Side-chain swaps in a minibinder against a peptidyl-prolyl cis-trans isomerase

The target was a peptidyl-prolyl cis-trans isomerase from Acereae.

Target sequence: MGKTSEKVQGSENIEEKTSEKVNPRVFFDLNIGGHPTGRLVIELFVDTTPIIAENFQALCTSEKGIGRNRMPLHYKGTIFHRMIPSSAFIGGDLTDFNGLGGESIYGDSFADENFVNKHTGPGILSMANTGPDFNDSQFLISNAKNEWLDGTNVVFGQVIEGFDVMKAVEKVGSISSLTSKPVMVANCGQLS

Starting binder sequence: SPEELMKETFKRAGGDLSDFEKAYKEFSEEVEKNPGLSEEELKRLFKRVVKKYLFAVFLRRVQQ

Here is the predicted structure of the unmutated complex.
Amino acid sequence: MGKTSEKVQGSENIEEKTSEKVNPRVFFDLNIGGHPTGRLVIELFVDTTPIIAENFQALCTSEKGIGRNRMPLHYKGTIFHRMIPSSAFIGGDLTDFNGLGGESIYGDSFADENFVNKHTGPGILSMANTGPDFNDSQFLISNAKNEWLDGTNVVFGQVIEGFDVMKAVEKVGSISSLTSKPVMVANCGQLS
Amino acid sequence: SPEELMKETFKRAGGDLSDFEKAYKEFSEEVEKNPGLSEEELKRLFKRVVKKYLFAVFLRRVQQ
């Protein structure tokens, strides 16, 4: 269970409640074929999509523990089960590890937050939903401008470092989307 | 309804009626085979079936 925050009582104070709305940065360390390949650093758009960003951030830190499906709410150990060159790679199935599962920190699914951010180019991070208002933990990272996804898949972040790692992932993909080597999140967490 | 939600899902994804019909048929058959599913189990089944057939739609659109 998550830790309840402790208010320092007695004398007050200096308890600063962060009011700065700086977009957090999270990371994935990826293994390809069992070999460490490098790190993706991802900015999460808390400023425009705070609900979805919190979900992704918490799944990077594992701070919510075990989900309703009795699986860790944690991206560590998950795979990118699909990689389509010049399009996108898809991951985040933390319950079934094959694209048929997923779970959010809010439950089995949650609503589309908004569509203010667009799929403008490589590195854009968006939810891989199962229909209107049906988001869980699965997400996609674009390798191209995927404007045809605008209005259906909520954009909530972007890769800011590790484009070389994205290229390495792309090389093991295929037009059928199957990967020639496993692409695994060996570690993940929050940087800021 | 599950049927309406599934139909809208495939429509928004750029699928045709055939894609929806295949998915809904499998969903309906699984519900008939398992009459005691809880609401949570039905949502998971819905999601699993949709994910199974929706990816084929996604692939076709990428290849256009």
């Amino acid at each position: 269970m998550g830790k309840t925050s402790e208010k320092v009582q007695g004398s007050e104070n200096i308890e600063e409640k962060t009011s700065e709305k700086v977009n957090p940065r999270v990371f994935f360390d990826l293994n390809i074929g069992g070999h460490p390949t490098g790190r993706l650093v991802i900015e999460l758009f808390v400023d425009t999509t705070p609900i979805i960003a919190e979900n992704f951030q918490a799944l990077c830190t594992s701070e919510k523990g075990i989900g309703r499906n009795r699986m860790p709410l944690h991206y560590k150990g998950t795979i990118f089960h699909r990689m389509i060159p010049s399009s996108a790679f898809i991951g985040g199935d933390l319950t079934d590890f094959n694209g048929l599962g997923g779970e959010s920190i809010y439950g089995d699914s949650f609503a589309d937050e908004n569509f203010v951010n667009k799929h403008t180019g490589p590195g854009i991070l968006s939810m891989a939903n199962t229909g209107p208002d049906f988001n869980d933990s699965q997400f996609l990272i674009s390798n191209a401008k995927n404007e045809w996804l605008d209005g259906t898949n909520v954009v909530f972040g972007q890769v800011i470092e590790g484009f070389d790692v994205m290229k390495a992932v792309e090389k093991v993909g295929s037009i059928s989307s199957l990967t020639s080597k496993p692409v695994m999140v060996a570690n993940c967490g929050q940087l800021s | 309804s599950p049927e309406e939600l599934m139909k809208e899902t495939f429509k928004r994804a750029g699928g045709d009626l055939s894609d929806f019909e295949k998915a809904y048929k499998e969903f309906s058959e699984e519900v008939e085979k398992n009459p005691g599913l809880s609401e949570e189990e039905l949502k998971r089944l819905f999601k699993r079936v949709v994910k199974k057939y929706l990816f084929a739609v996604f692939l076709r659109r990428v290849q256009q």

Nothing was measured in a lab: the structures and the effect of every swap were computational predictions.

1. The first design swapped F to Y at position 58, on the binder's third helix, where the ring lay against target I84 and W148. Predicted binding was essentially unchanged, and the starting sequence remained the best design so far. The tyrosine kept both contacts and added a hydrogen bond to target S87, which may only have repaid the cost of taking the hydroxyl out of water.

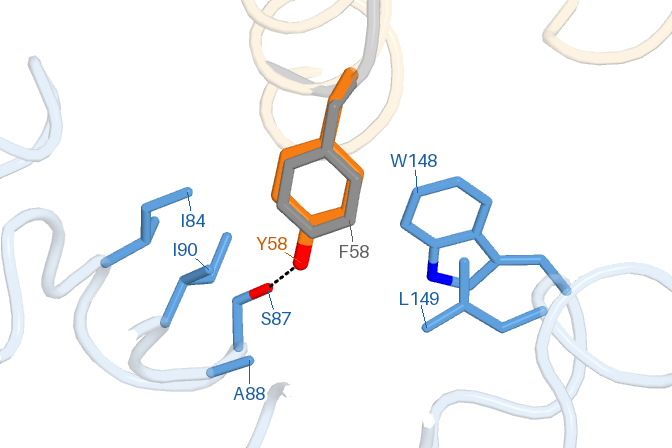
F to Y at position 58, with the old side chain in gray, the new one in orange, and target residues including I84, S87 and W148 in blue. Only one of the repeated predictions is pictured each time, with dashes for its possible hydrogen bonds; the text goes by what most predictions agree on, which may be fewer bonds.

2. Earlier on the same helix, V to L at position 50 lengthened a side chain that rested on target T130. This made no real difference in silico, so the valine stayed. Leucine found no additional partner, while binder T9 lost target G131 and binder K47 lost target F134. The extra carbon apparently had little to offer here.

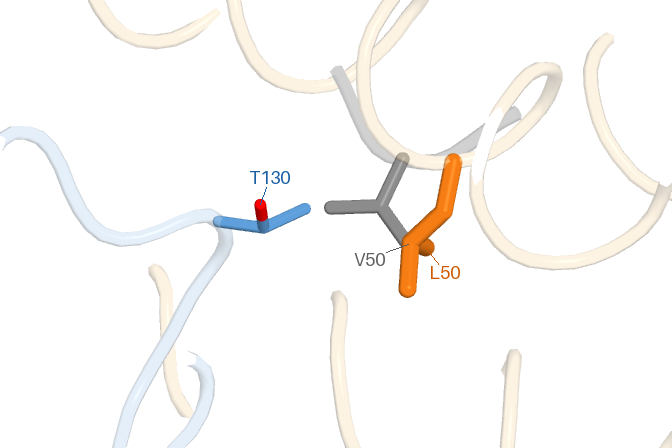
V to L at position 50, beside target T130.

3. R to I at position 48 replaced a third-helix arginine that formed a salt bridge with target D96 and leaned on target L100. The swap was predicted to impair binding and was dropped. Isoleucine could not pair with the aspartate and only grazed L100. This spot probably suits arginine because its long stem covers the leucine while its charged tip reaches the acid.

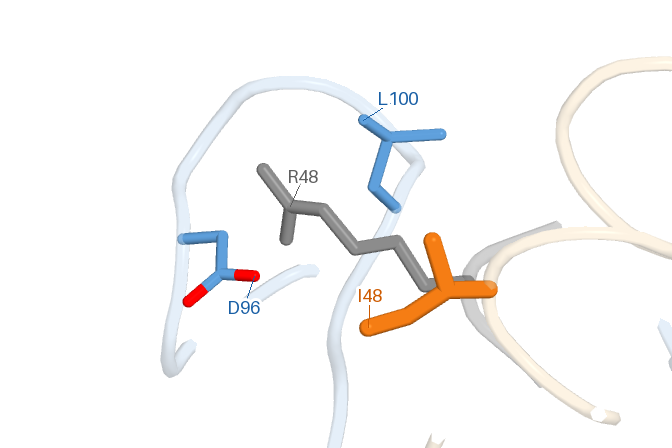
R to I at position 48, with target D96 and L100.

4. Near the end of the third helix, V to F at position 62 enlarged a residue nestled among target I84, S87 and W148. The design underperformed in silico, and the valine was retained. Phenylalanine still met I84 and S87 but lost the tryptophan, suggesting that a compact side chain fits this corner better than a ring.

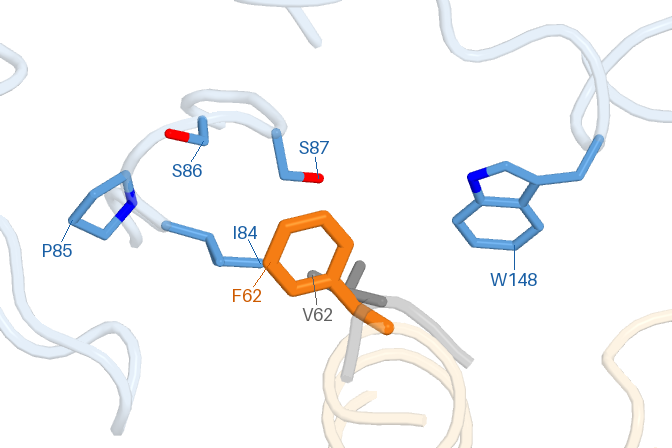
V to F at position 62, among target I84, S87 and W148.

5. Two swaps came together, E to S at position 8 and K to R at position 51. Binder E8, on the first helix, only brushed target P132, while K51, on the third, lay against target L100 and T130 and paired with target D136. Predicted binding was improved, and this became the best design so far. The serine remained marginal, but the arginine kept the lysine's partners, reached target Q138 and hydrogen-bonded to the backbone of target G101 and A128. Binder L5 also gained target F134, and binder R12 bonded to target N129. Arginine's broad, donor-rich head is a plausible explanation, though neither swap was tried alone.

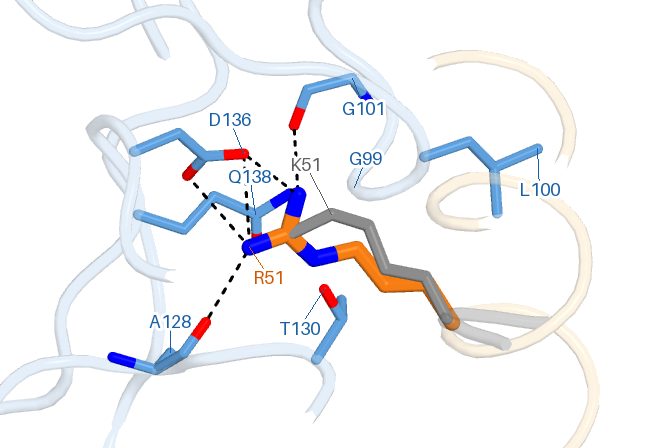
K to R at position 51, with target L100, G101, A128, T130, D136 and Q138.

6. K to Y at position 47 changed a third-helix lysine that bonded to the backbone of target G102 and D108, touched target F134 and formed a salt bridge with target D136. Predicted binding was reduced relative to the best design so far, which kept its lysine. Tyrosine held only the F134 contact. A neutral ring seems a poor substitute for an amine set among backbone oxygens and a carboxylate.

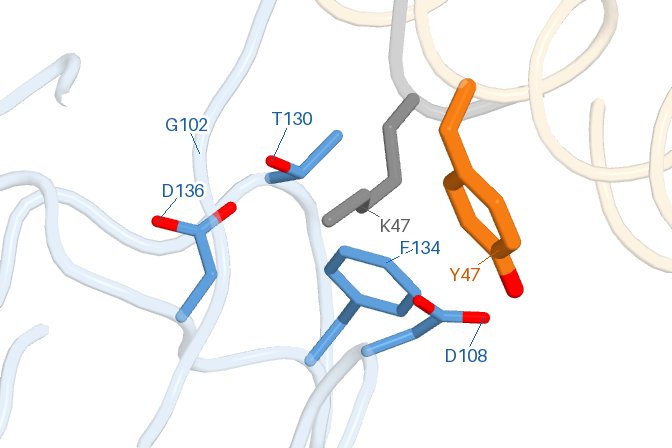
K to Y at position 47, with target G102, D108, F134 and D136.

7. Next came R to H at position 51, where the arginine linked target D136 and the backbone of target G101 and A128. The design underperformed in silico and was set aside. Histidine still touched target L100, T130 and Q138, adding contact with G99 and a hydrogen bond to Q138, but the salt bridge and backbone bonds were gone. It was probably too short and too weakly charged to take over that role.

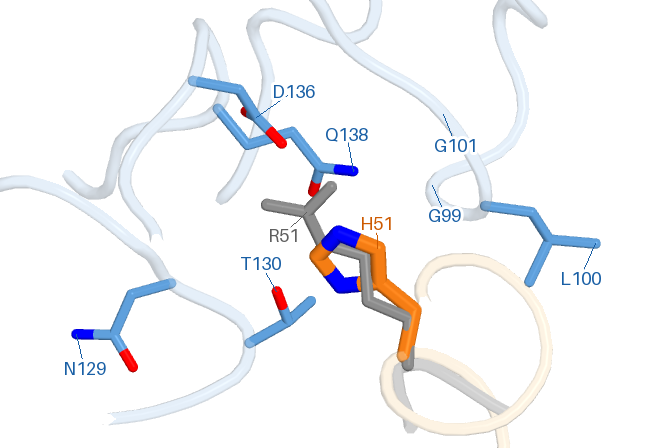
R to H at position 51, with target G99, L100, T130, D136 and Q138.

8. F to Q at position 55 put an amide in place of a third-helix ring seated among target R82, I84, I90 and S177. Predicted binding was sharply reduced, so the phenylalanine stayed. Of those partners, glutamine kept only R82. Leaving the target's two isoleucines uncovered likely gave up an important piece of hydrophobic burial.

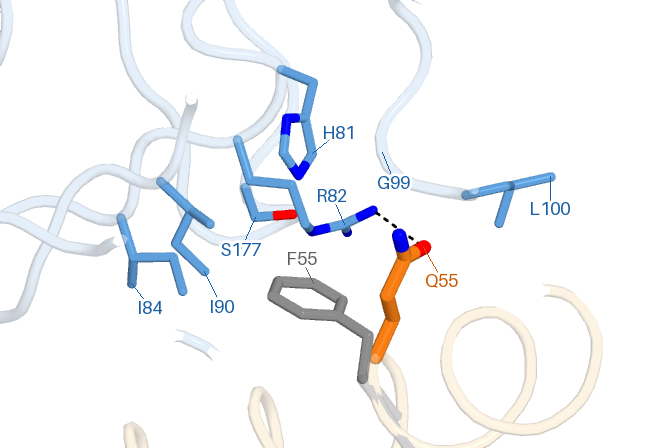
F to Q at position 55, among target R82, I84, I90 and S177.

9. The same ring, with the same neighbors, was then swapped from F to Y at position 55. Predicted binding held about level, and the swap was not carried forward. Tyrosine preserved the ring's contacts and hydrogen-bonded to target S177. Set beside the glutamine result, this suggested that the site tolerates a polar group as long as the aromatic surface remains.

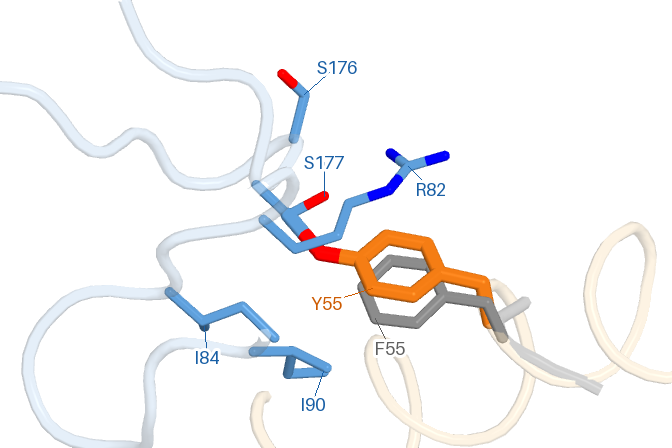
F to Y at position 55, with target R82, I84, I90 and S177.

10. On the first helix, T to S at position 9 removed a methyl group from a residue touching target G131. This design outperformed the best design so far in silico and took its place. Serine hydrogen-bonded to the backbone of target T130, and binder L54 settled onto that same threonine, although binder E40 lost a salt bridge with target R68 and binder K47 lost target F134. The smaller residue may have let the binder sit more snugly against this loop.

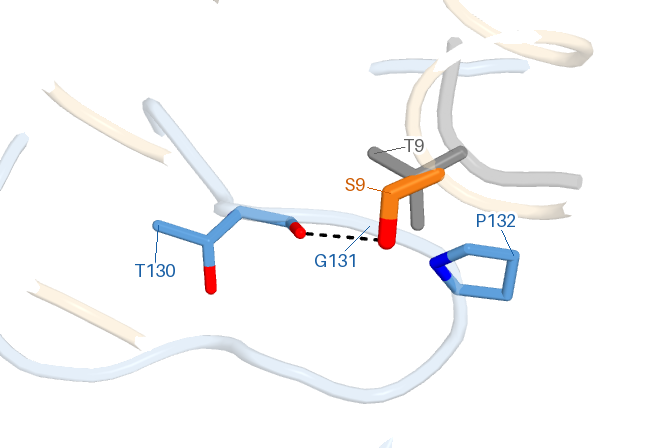
T to S at position 9, beside target T130, G131 and P132.

11. S to Q at position 9 was combined with F to S at position 55. The old serine bonded to the backbone of target T130, and the old ring covered target R82, I84, I90 and S177. The pair was predicted to impair binding severely, and neither swap was kept. Binder Q9 merely touched target G131, binder S55 made only a hydrogen bond to target R82, and binder R12 lost its salt bridge with target D112. Losing the ring would fit design 8, but the share of each swap could not be separated.

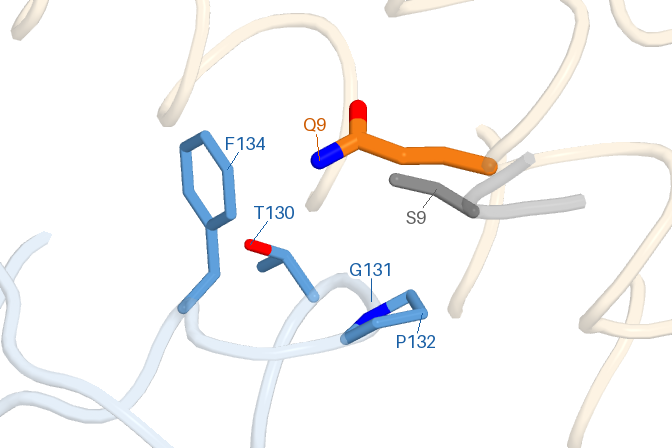
S to Q at position 9, with target T130, G131, P132 and F134.

12. The next design carried L to N at position 54 and F to W at position 58, both on the third helix. The leucine had rested on target T130, and the phenylalanine on target I84, W148 and L149. It underperformed badly in silico and was discarded. Asparagine found no lasting partner, while tryptophan met target I84 and I90 but left W148 and L149. Binder V62 lost target W148 as well. Either a polar residue at 54 or an oversized ring at 58 could have disturbed the nonpolar packing.

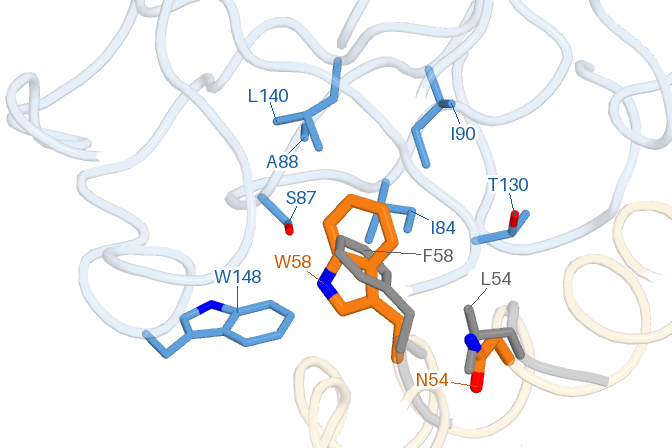
L to N at position 54 and F to W at position 58, with target I84, I90, T130 and W148.

13. R to L at position 12 replaced a first-helix arginine that paired with target D112, lay against target P132 and T152, and hydrogen-bonded to target N129 and the backbone of G131 and T152. Predicted binding was greatly reduced, and the arginine was retained. Leucine kept only P132. With neither charge nor side-chain donors, it presumably could not anchor the helix to these polar loops.

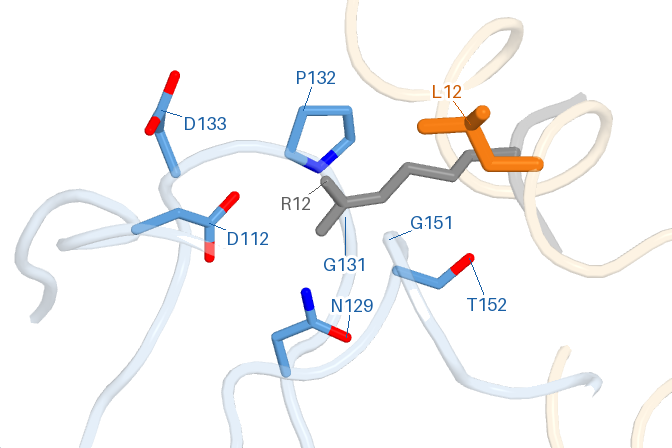
R to L at position 12, with target D112, N129, G131, P132 and T152.

14. F to R at position 46 changed a third-helix residue that by this stage had no consistent contact with the target. The swap was predicted to improve binding, making this the best design so far. Arginine lay against target F134, and its binder neighbor K47 gained a salt bridge with target D108, though binder R12 lost its bonds to target N129 and G131. Arginine can stack on aromatic rings, and extra positive charge may also suit the acidic surface nearby.

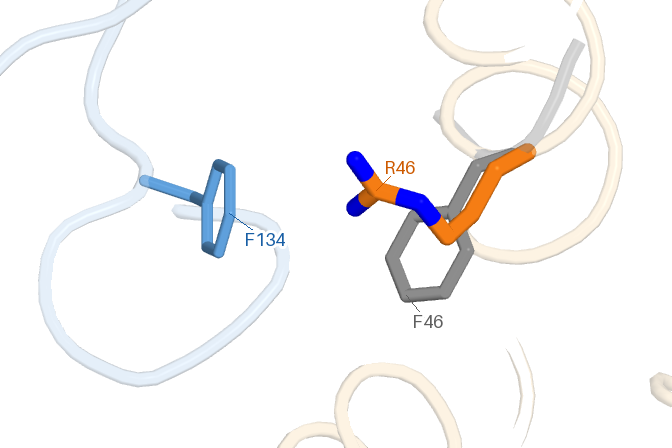
F to R at position 46, beside target F134.

15. F to W at position 55 enlarged the ring lying among target R82, I84, I90 and S177. Predicted binding was effectively unchanged, so the phenylalanine remained. Like tyrosine, tryptophan kept those contacts and added a hydrogen bond to target S177. Aromatic coverage seemed to be what mattered, with little to gain from the extra bond.

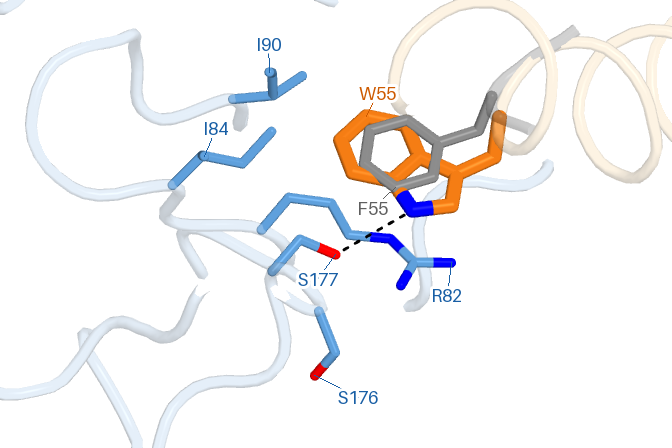
F to W at position 55, among target R82, I84, I90 and S177.

16. R to F at position 46 came with R to I at position 51. Binder R46 had touched target F134, while R51 had tied together target D136, Q138 and the backbone of G101 and A128. The design underperformed by a wide margin in silico, and both arginines stayed. The restored phenylalanine had no stable partner, isoleucine held only target L100 and T130, and binder K47 traded its backbone bonds to target G102 and D108 for one to G101. The drop exceeded the gain in design 14, suggesting that losing the polar network at 51 added to the cost of reverting 46.

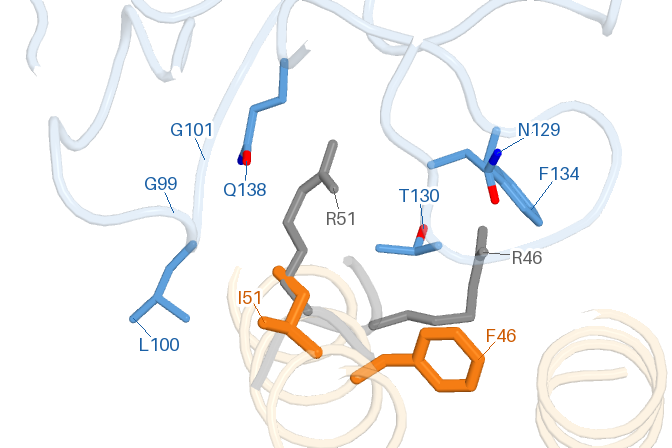
R to F at position 46 and R to I at position 51, with target L100, G101, T130, F134 and Q138.

17. L to G at position 59 removed a third-helix side chain that lay against target I84 and S176. Predicted binding was strongly reduced, and the leucine was kept. Glycine only skimmed target R82, and more distant contacts also went, including that of binder L54 with target T130. Lost hydrophobic cover and glycine's tendency to loosen a helix may both have contributed.

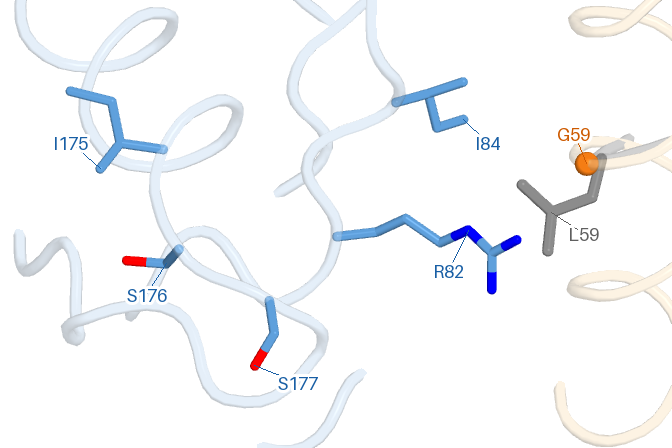
L to G at position 59, with target R82, I84 and S176.

The best design overall was design 14, which far outperformed the starting sequence in silico. It carried E to S at position 8, T to S at position 9, F to R at position 46 and K to R at position 51.

Final binder sequence: SPEELMKSSFKRAGGDLSDFEKAYKEFSEEVEKNPGLSEEELKRLRKRVVRKYLFAVFLRRVQQ

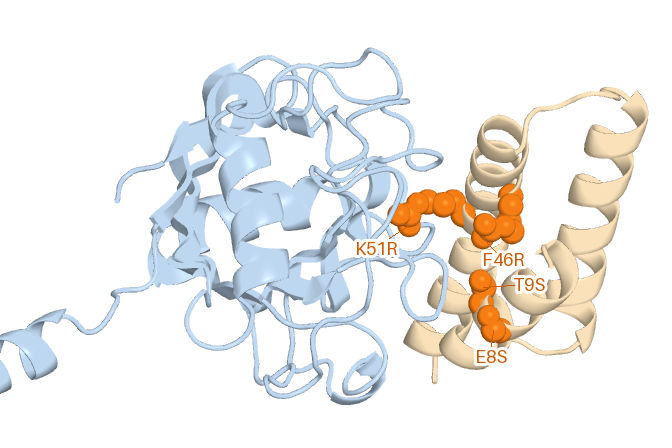
The final complex, with the target in pale blue, the binder in pale orange and the side chains that differ from the start as orange spheres.

Against this target's acidic loops, the predictions favored long, positively charged side chains: binder R12 for target D112, R48 for target D96, and K47 and R51 around target D136 and the nearby backbone. Neutral replacements at these positions all reduced predicted binding. The predictions also favored an arginine at 46 beside target F134, and a small serine at 9 against the backbone of target T130.

Over the target's nonpolar patch of I84, I90 and W148, they favored well-fitted hydrophobic residues on the binder: an aromatic at 55 (F, Y or W), F or Y at 58, leucine at 59 and a compact valine at 62. Extra hydrogen bonds from the rings brought no clear predicted gain. On this evidence, the things to avoid were stripping the charged anchors, a nonaromatic polar residue at 55, glycine at 59, a bulky ring at 62, and asparagine at 54 combined with tryptophan at 58.